Student: The target is a DUF1659 domain-containing protein from Lactobacillales: MKNFESAKLELTYLNVETDKETRITLNGLIENPDTDKVNALALALSDLIEDAFTGAEAVERYTVA

The starting binder is an antibody Fv, numbered sequentially along each chain: VH: QVQLQQPGSELVRPGASVKLSCKASGYNFPRSAMHWVKQRPGQGLEWIGNIFPGAEIINYNEKFKRKATLTVDTSSNTAYMELSSLTSEDSAVYFCTVLHKGYWGQGTSVTVSS VL: DVVMTQTPLSLPVSLGDQASISCRSSQSYDPDDKTVFIHWYLQKPGQSPKLLIYKVSNRASGVPDRFSGSGSGTDFTLKISRVEAEDLGVYFCSQGSLFSATFGGGTKLEIK

Here is the predicted structure of the unmutated complex.
Amino acid sequence: MKNFESAKLELTYLNVETDKETRITLNGLIENPDTDKVNALALALSDLIEDAFTGAEAVERYTVA
Amino acid sequence: QVQLQQPGSELVRPGASVKLSCKASGYNFPRSAMHWVKQRPGQGLEWIGNIFPGAEIINYNEKFKRKATLTVDTSSNTAYMELSSLTSEDSAVYFCTVLHKGYWGQGTSVTVSS
Amino acid sequence: DVVMTQTPLSLPVSLGDQASISCRSSQSYDPDDKTVFIHWYLQKPGQSPKLLIYKVSNRASGVPDRFSGSGSGTDFTLKISRVEAEDLGVYFCSQGSLFSATFGGGTKLEIK
Repeated sequence: MKNFESAKLELTYLNVETDKETRITLNGLIENPDTDKVNALALALSDLIEDAFTGAEAVERYTVA
Repeated sequence: QVQLQQPGSELVRPGASVKLSCKASGYNFPRSAMHWVKQRPGQGLEWIGNIFPGAEIINYNEKFKRKATLTVDTSSNTAYMELSSLTSEDSAVYFCTVLHKGYWGQGTSVTVSS
Repeated sequence: DVVMTQTPLSLPVSLGDQASISCRSSQSYDPDDKTVFIHWYLQKPGQSPKLLIYKVSNRASGVPDRFSGSGSGTDFTLKISRVEAEDLGVYFCSQGSLFSATFGGGTKLEIK
């Protein structure tokens, strides 16, 4: 049995003119975050930083005993 | 053409609550955070908080965390801020703004009178 | 919490003068950190603030080229090369992140 402890979201962005990658880390997520809300946030941040959104990873931490 | 429409004024009694509206048009409402800013007469600007409508993420300035409640209605492109337990310190102009794009409402003047 | 300290509080000028307004942040600005923003706003009497300069040095749409922004680290400057009557009002700097913002105390640009 595993018990959810924490999650973070790692969003990646690419500047298509320079090929420079930017990564934004958001901590304190709930378990199994809603994909549609993650995409909405990622697109909002893409507009703000003016880089293309290229991917999202959720990293979830559990205890197993 | 971007517009953030706010009512011009609200007169309220001490201890009551008021819910301020900000109706947005001319941009993609779910994709931009809506910010709220307080300005007392003759004073500077205070950031209250923001809400990401599509993501339903809300952030507050700690000073306002027990004063303000931010919500949105994405079907009507309207953001709301409810101010509770009003005192004379809450008499101010309150702006809604898409802060980082420079879109500002005209502000709602809230007067708390005893 | 980030604190933005803005100087001067009042800046009397003659029309045609050069003007310079300073803003100091309590946290150092990392130019590689795209999640932190330094902006400048102008508020004329009875009006909402208007965005002048975003991301330290970029003029917003419709802002004349006599306005320029610069800075690094903790120190940021707004310059007006030749003040015109339409430039009078209160200038605010801001530092924000994706999830927060703070304003400087304001600088009133006014006629001597």

How does it sit?

Tutor: Every structure and outcome here is a model's prediction, with no binding measured. The Fv covers a hydrophobic helix face, target L41, A44, L45 and L48, and neighbouring strand residues I24 and L26. Around the rim, heavy R31 and E56 pair with target D47 and K37, and light D32, K34 and K55 with target K20, D51 and E50. This design is our initial reference.

Student: Light F37 rests on target L48, and light L98 on I24, L45 and L48. Is light F37->G/L98->K a predicted upgrade or downgrade?

Tutor: Neither; a sideways move. G37 makes no lasting contact, while K98 lies against target I24, L26 and L45, probably using its hydrocarbon stem. New heavy-chain bonds to target D47, replacing R31's salt bridge, may compensate.

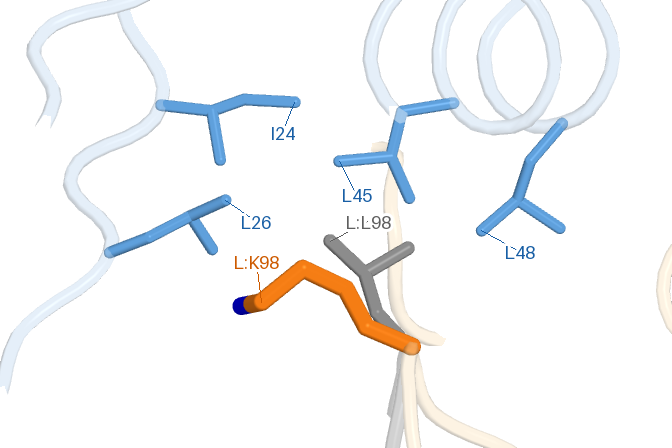
Light L98->K near target I24, L26, L45 and L48, with the old side chain gray, the new orange and the target blue. The close-ups each come from a single predicted structure, whose polar contacts are dashed; only those that persist from model to model count as bonds in the text.

Student: Light F99 touches target L26. What happens to predicted binding with light F37->W/F99->I, which also replaces the ring on L48?

Tutor: It weakens, and the model cannot place the binder reliably. Tryptophan may crowd the site, or isoleucine may cover L26 poorly.

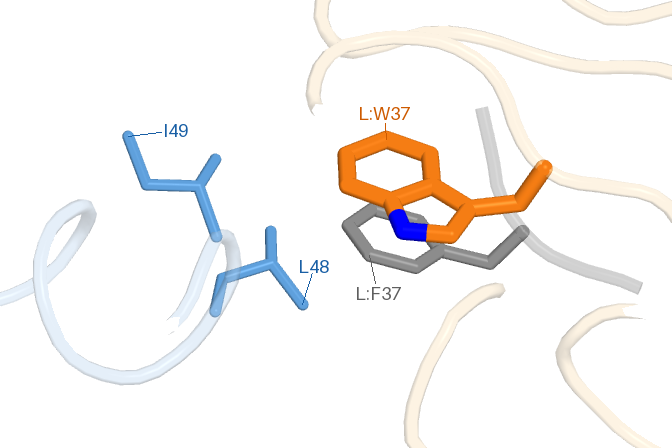
Light F37->W near target L48 and I49.

Student: Heavy H100 contacts target L48, and light T35 contacts I24. Would heavy H100->N/light T35->D leave predicted binding unaffected?

Tutor: Yes, essentially. N100 still meets L48, and D35 touches target I49 but sits near the like-charged D51. Heavy K101 takes over target D47 from R31, so gains and losses may cancel.

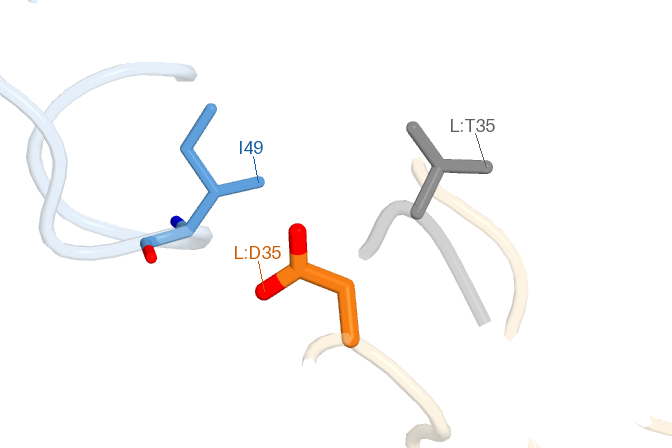
Light T35->D near target I49, with the old binder overlaid on the new pose.

Student: Heavy G54 grazes target K37 and A40, and light L98 sits among I24, L45 and L48. Is heavy G54->A/light L98->D an upgrade or a downgrade?

Tutor: A large predicted downgrade, with no dependable pose. Aspartate, lacking lysine's long stem, would put charge right against hydrophobic residues. The added methyl at heavy 54 could also hurt.

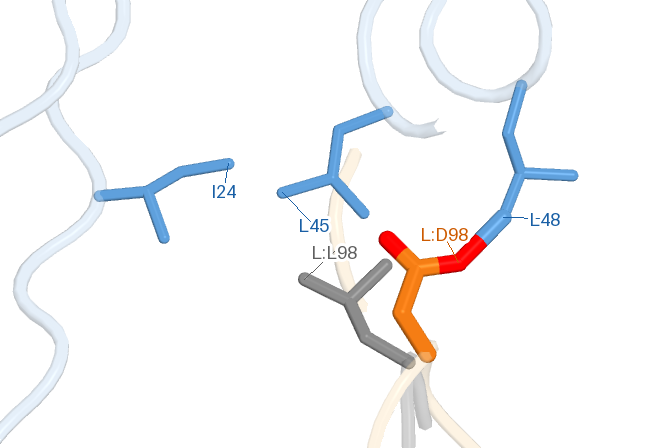
Light L98->D near target I24, L45 and L48.

Student: Light K34 lies against target I49 and pairs with D51. What if we combine changes there and beside L48, in heavy H100->W/light K34->L?

Tutor: Predicted binding gets weaker, and the placement becomes uncertain. Leucine cannot pair with D51, and tryptophan may be too bulky beside L48.

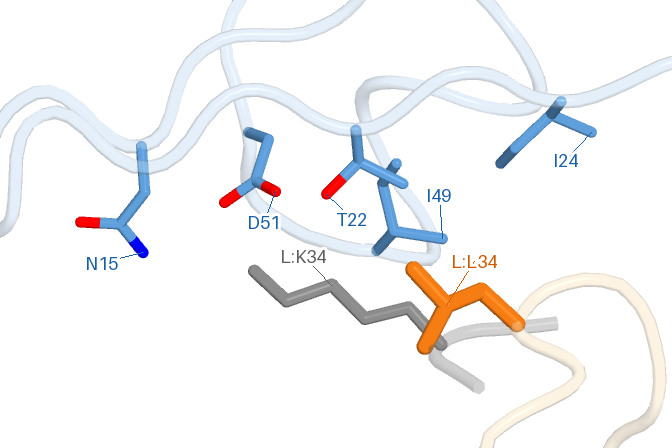
Light K34->L near target N15, T22, I24, I49 and D51.

Student: Does heavy G54->V/light F37->I, replacing the glycine near target A40 and the ring on L48, leave binding unaffected?

Tutor: No, predicted binding drops sharply, without a settled pose. Both variants replacing heavy G54 fare badly, hinting that this loop needs glycine's small size or flexibility, though neither changes it alone.

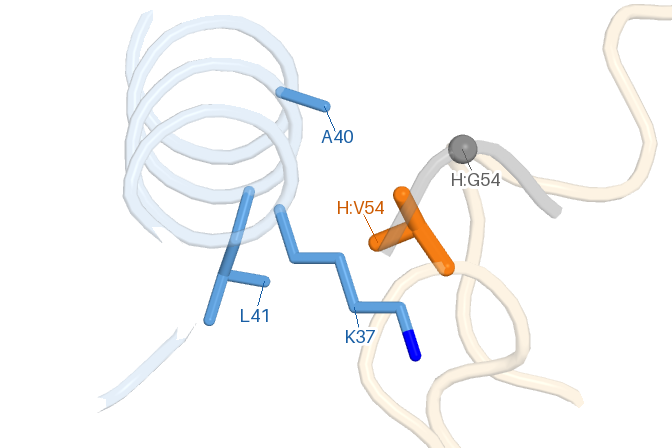
Heavy G54->V near target K37, A40 and L41.

Student: Heavy R31 bonds to target D47 and the L43 backbone; light K55 to E50 and the L48 backbone. Upgrade or downgrade for heavy R31->S/light K55->P?

Tutor: A predicted downgrade, with no trustworthy pose. Earlier variants tolerate losing R31's salt bridge, so I suspect the proline, which cannot make lysine's bonds and may distort the loop.

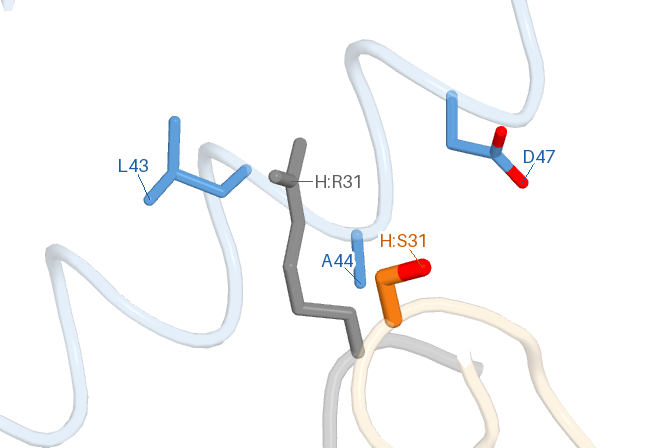
Heavy R31->S near target L43, A44 and D47.

Student: Heavy I57 covers target L41, and light K34 pairs with D51. What happens with heavy I57->Q/light K34->F?

Tutor: Binding is expected to weaken, and the pose is unresolved. The pair puts a polar group by a leucine and a hydrophobic ring by an aspartate, plausibly mismatching both.

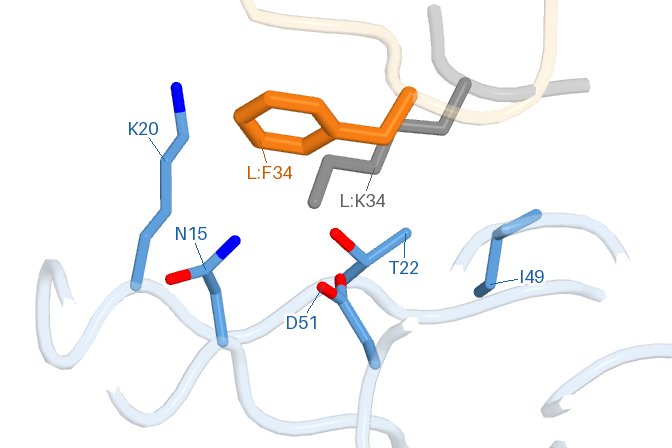
Light K34->F near target N15, K20, T22, I49 and D51.

Student: Heavy R31 and E56 pair with target D47 and K37. Is it true that heavy R31->E/E56->Q would leave predicted binding unaffected?

Tutor: Yes, essentially, although the binder shifts. E31 meets target A40 and A44, Q56 meets I30, and heavy I57 moves from L41 to L26 and L29. The new packing may offset the lost salt bridges.

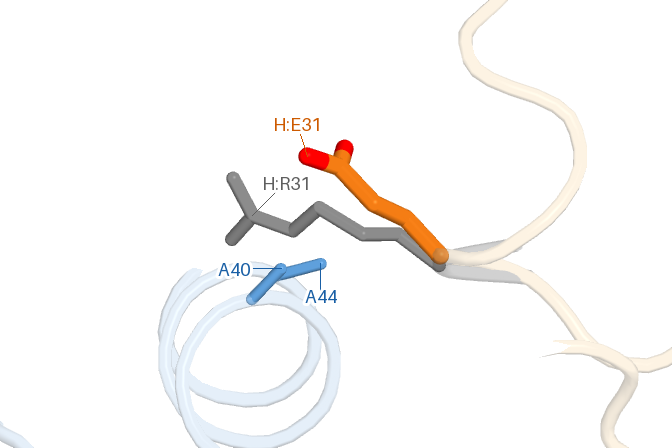
Heavy R31->E near target A40 and A44, with the old binder overlaid on the new pose.

Student: Heavy R31->N/light K34->N replaces the partners of target D47 and D51. Upgrade or downgrade?

Tutor: Neither, by prediction. N31 only brushes target L43 and A44, but heavy K101 picks up D47. N34 hydrogen-bonds to target T22 and D51, suggesting that polarity can suffice there without charge.

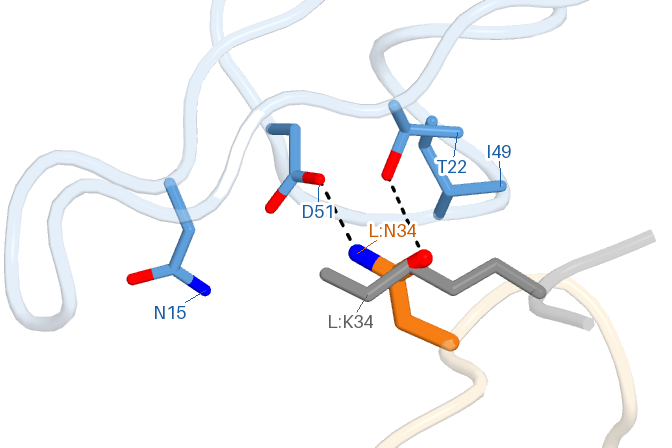
Light K34->N near target N15, T22, I49 and D51.

Student: Heavy R31 bonds to target L43 and D47, and heavy I57 touches L41. What happens if we go with heavy R31->F/I57->W?

Tutor: Predicted binding improves, making this the reference. F31 lies on target A40 and L43, while W57 spans L26, L29 and L41. Heavy A55 gains contact with K37, and K101 pairs with D47. The rings probably bury more hydrophobic surface, though their contributions cannot be separated.

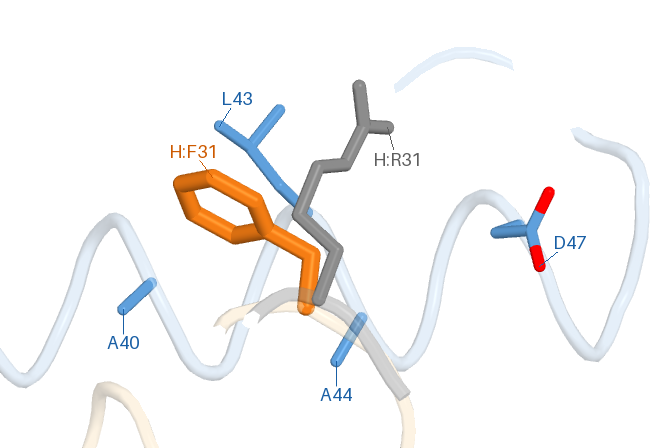
Heavy R31->F near target A40, L43, A44 and D47.

Student: In this reference, heavy E56 pairs with target K37, and light D32 hardly reaches K20. Would heavy E56->P/light D32->E leave binding unaffected?

Tutor: No, it is predicted to drop. E32 forms a salt bridge with K20, but P56 has no stable contact and heavy A55 loses K37. Disturbing that heavy loop apparently costs more than the new bridge provides.

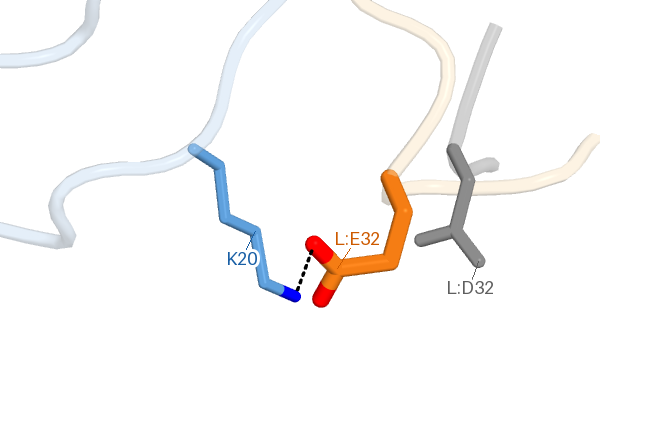
Light D32->E near target K20.

Student: Is heavy E56->F/light F37->Y, changing the partners of target K37 and L48, an upgrade or a downgrade?

Tutor: A predicted downgrade. Y37 hydrogen-bonds to the L48 backbone, but F56 only skims K37. The lost salt bridge may matter here, where no compensating shift appears as it did with glutamine.

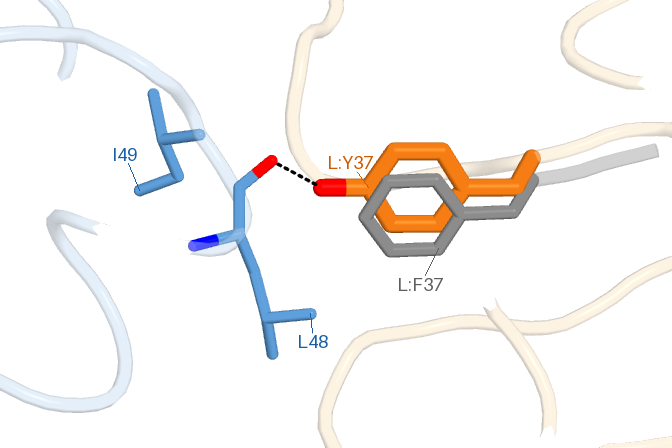
Light F37->Y near target L48 and I49.

Student: Heavy K101 pairs with target D47, and light F37 rests on L48. What does heavy K101->G/light F37->M do?

Tutor: Modelled binding gets weaker. M37 still touches L48, but G101 makes no consistent contact. With heavy R31 already gone, removing D47's replacement partner is the likelier cost.

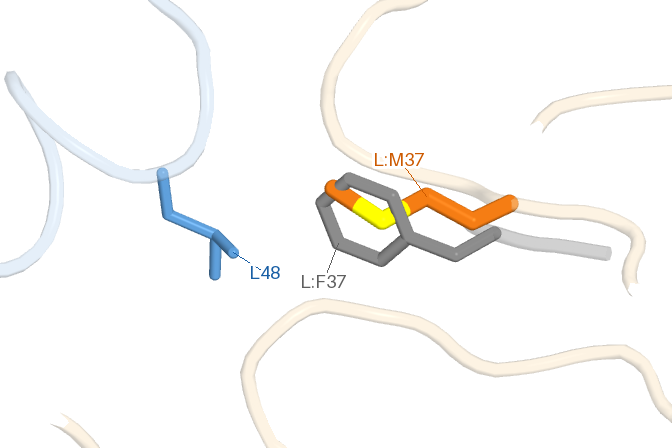
Light F37->M near target L48.

Student: Heavy H100 touches target L48, while light S97 has no regular target contact. Would heavy H100->N/light S97->D leave binding unaffected?

Tutor: No, predicted binding rises, and this becomes the reference. N100 keeps L48, and D97 stays off the target, so the contacts do not explain the gain. N100 also appeared in a neutral pair, and neither substitution can claim the credit.

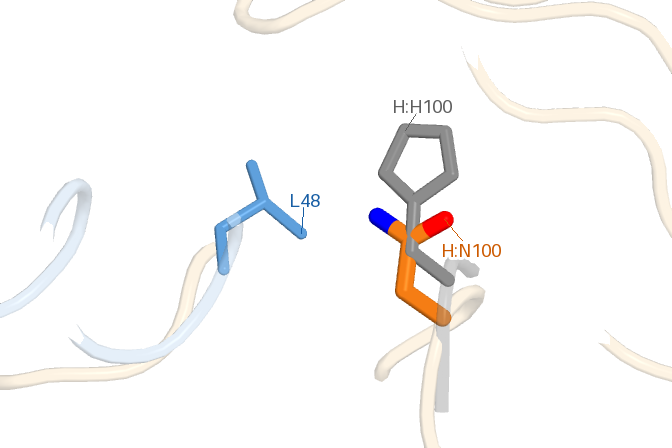
Heavy H100->N near target L48.

Student: Light L98 contacts target I24, L45 and L48, and light F99 now contacts L26 and L45. Upgrade or downgrade for light L98->F/F99->D?

Tutor: A predicted downgrade. F98 keeps those contacts and adds target I49, but D99 disengages, and light K34 loses a hydrogen bond to the I49 backbone. Uncovering L26 and L45 probably outweighs the extra packing.

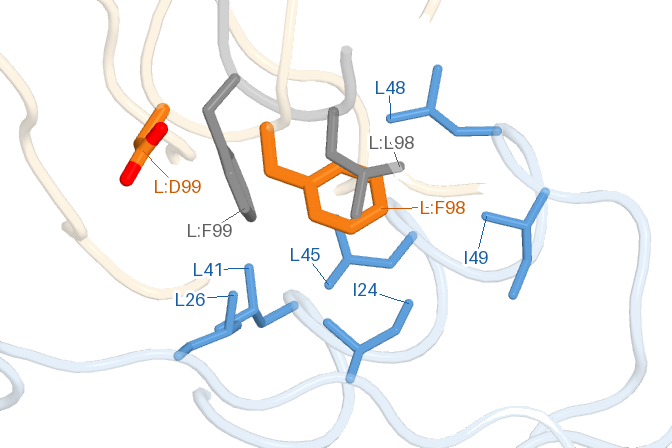
Light L98->F/F99->D near target I24, L26, L41, L45, L48 and I49.

Student: Heavy P53 makes no sustained target contact, and light T35 just brushes I24 and I49. What happens with heavy P53->T/light T35->N?

Tutor: Predicted binding improves, so both are kept. N35 settles against I49, and heavy F52 gains target L48, although light K34 stops packing against I49 and D51. T53 stays off the target but might let its loop seat F52 better.

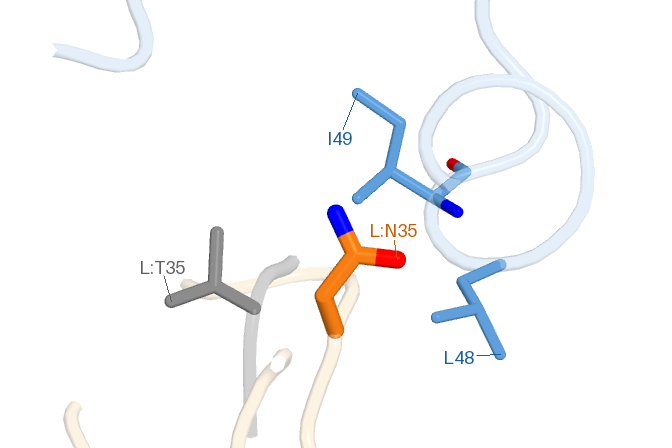
Light T35->N near target L48 and I49, with the old binder overlaid on the new pose.

Student: Which design comes out best?

Tutor: That last variant, carrying heavy R31->F/P53->T/I57->W/H100->N and light T35->N/S97->D. Its predicted binding is far better than the start's, with moderate confidence in the interface: VH: QVQLQQPGSELVRPGASVKLSCKASGYNFPFSAMHWVKQRPGQGLEWIGNIFTGAEWINYNEKFKRKATLTVDTSSNTAYMELSSLTSEDSAVYFCTVLNKGYWGQGTSVTVSS VL: DVVMTQTPLSLPVSLGDQASISCRSSQSYDPDDKNVFIHWYLQKPGQSPKLLIYKVSNRASGVPDRFSGSGSGTDFTLKISRVEAEDLGVYFCSQGDLFSATFGGGTKLEIK

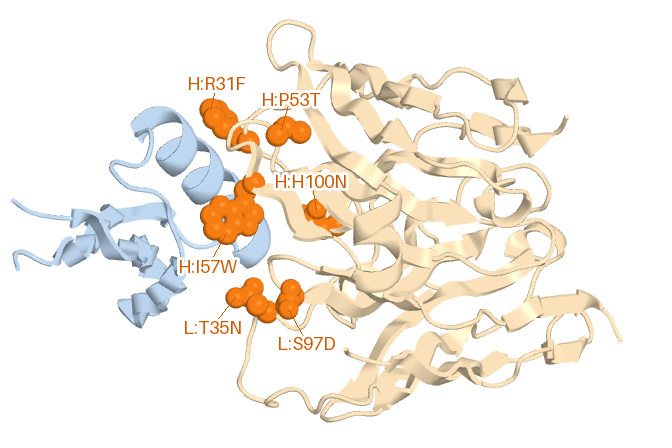
The final complex, target pale blue and binder pale orange, with side chains that differ from the start as orange spheres.

Student: So what does this target want from a binder?

Tutor: The predictions favor broad hydrophobic coverage: aromatics at heavy 31, 52 and 57 over target A40, L43, L41, L45, L26 and L29, with light F37, L98 and F99 covering L48, I24 and the L26–L45 patch. At the rim, they favor lysines at heavy 101 and light 55 for target D47 and E50, a polar residue at light 34, and asparagines at heavy 100 and light 35 beside L48 and I49.

They disfavor aspartate at light 98 or 99, hydrophobic residues at light 34, proline at light 55 or heavy 56, and replacing heavy G54. No variant replacing light F37 comes out ahead. Since every substitution came paired, these preferences remain inferences.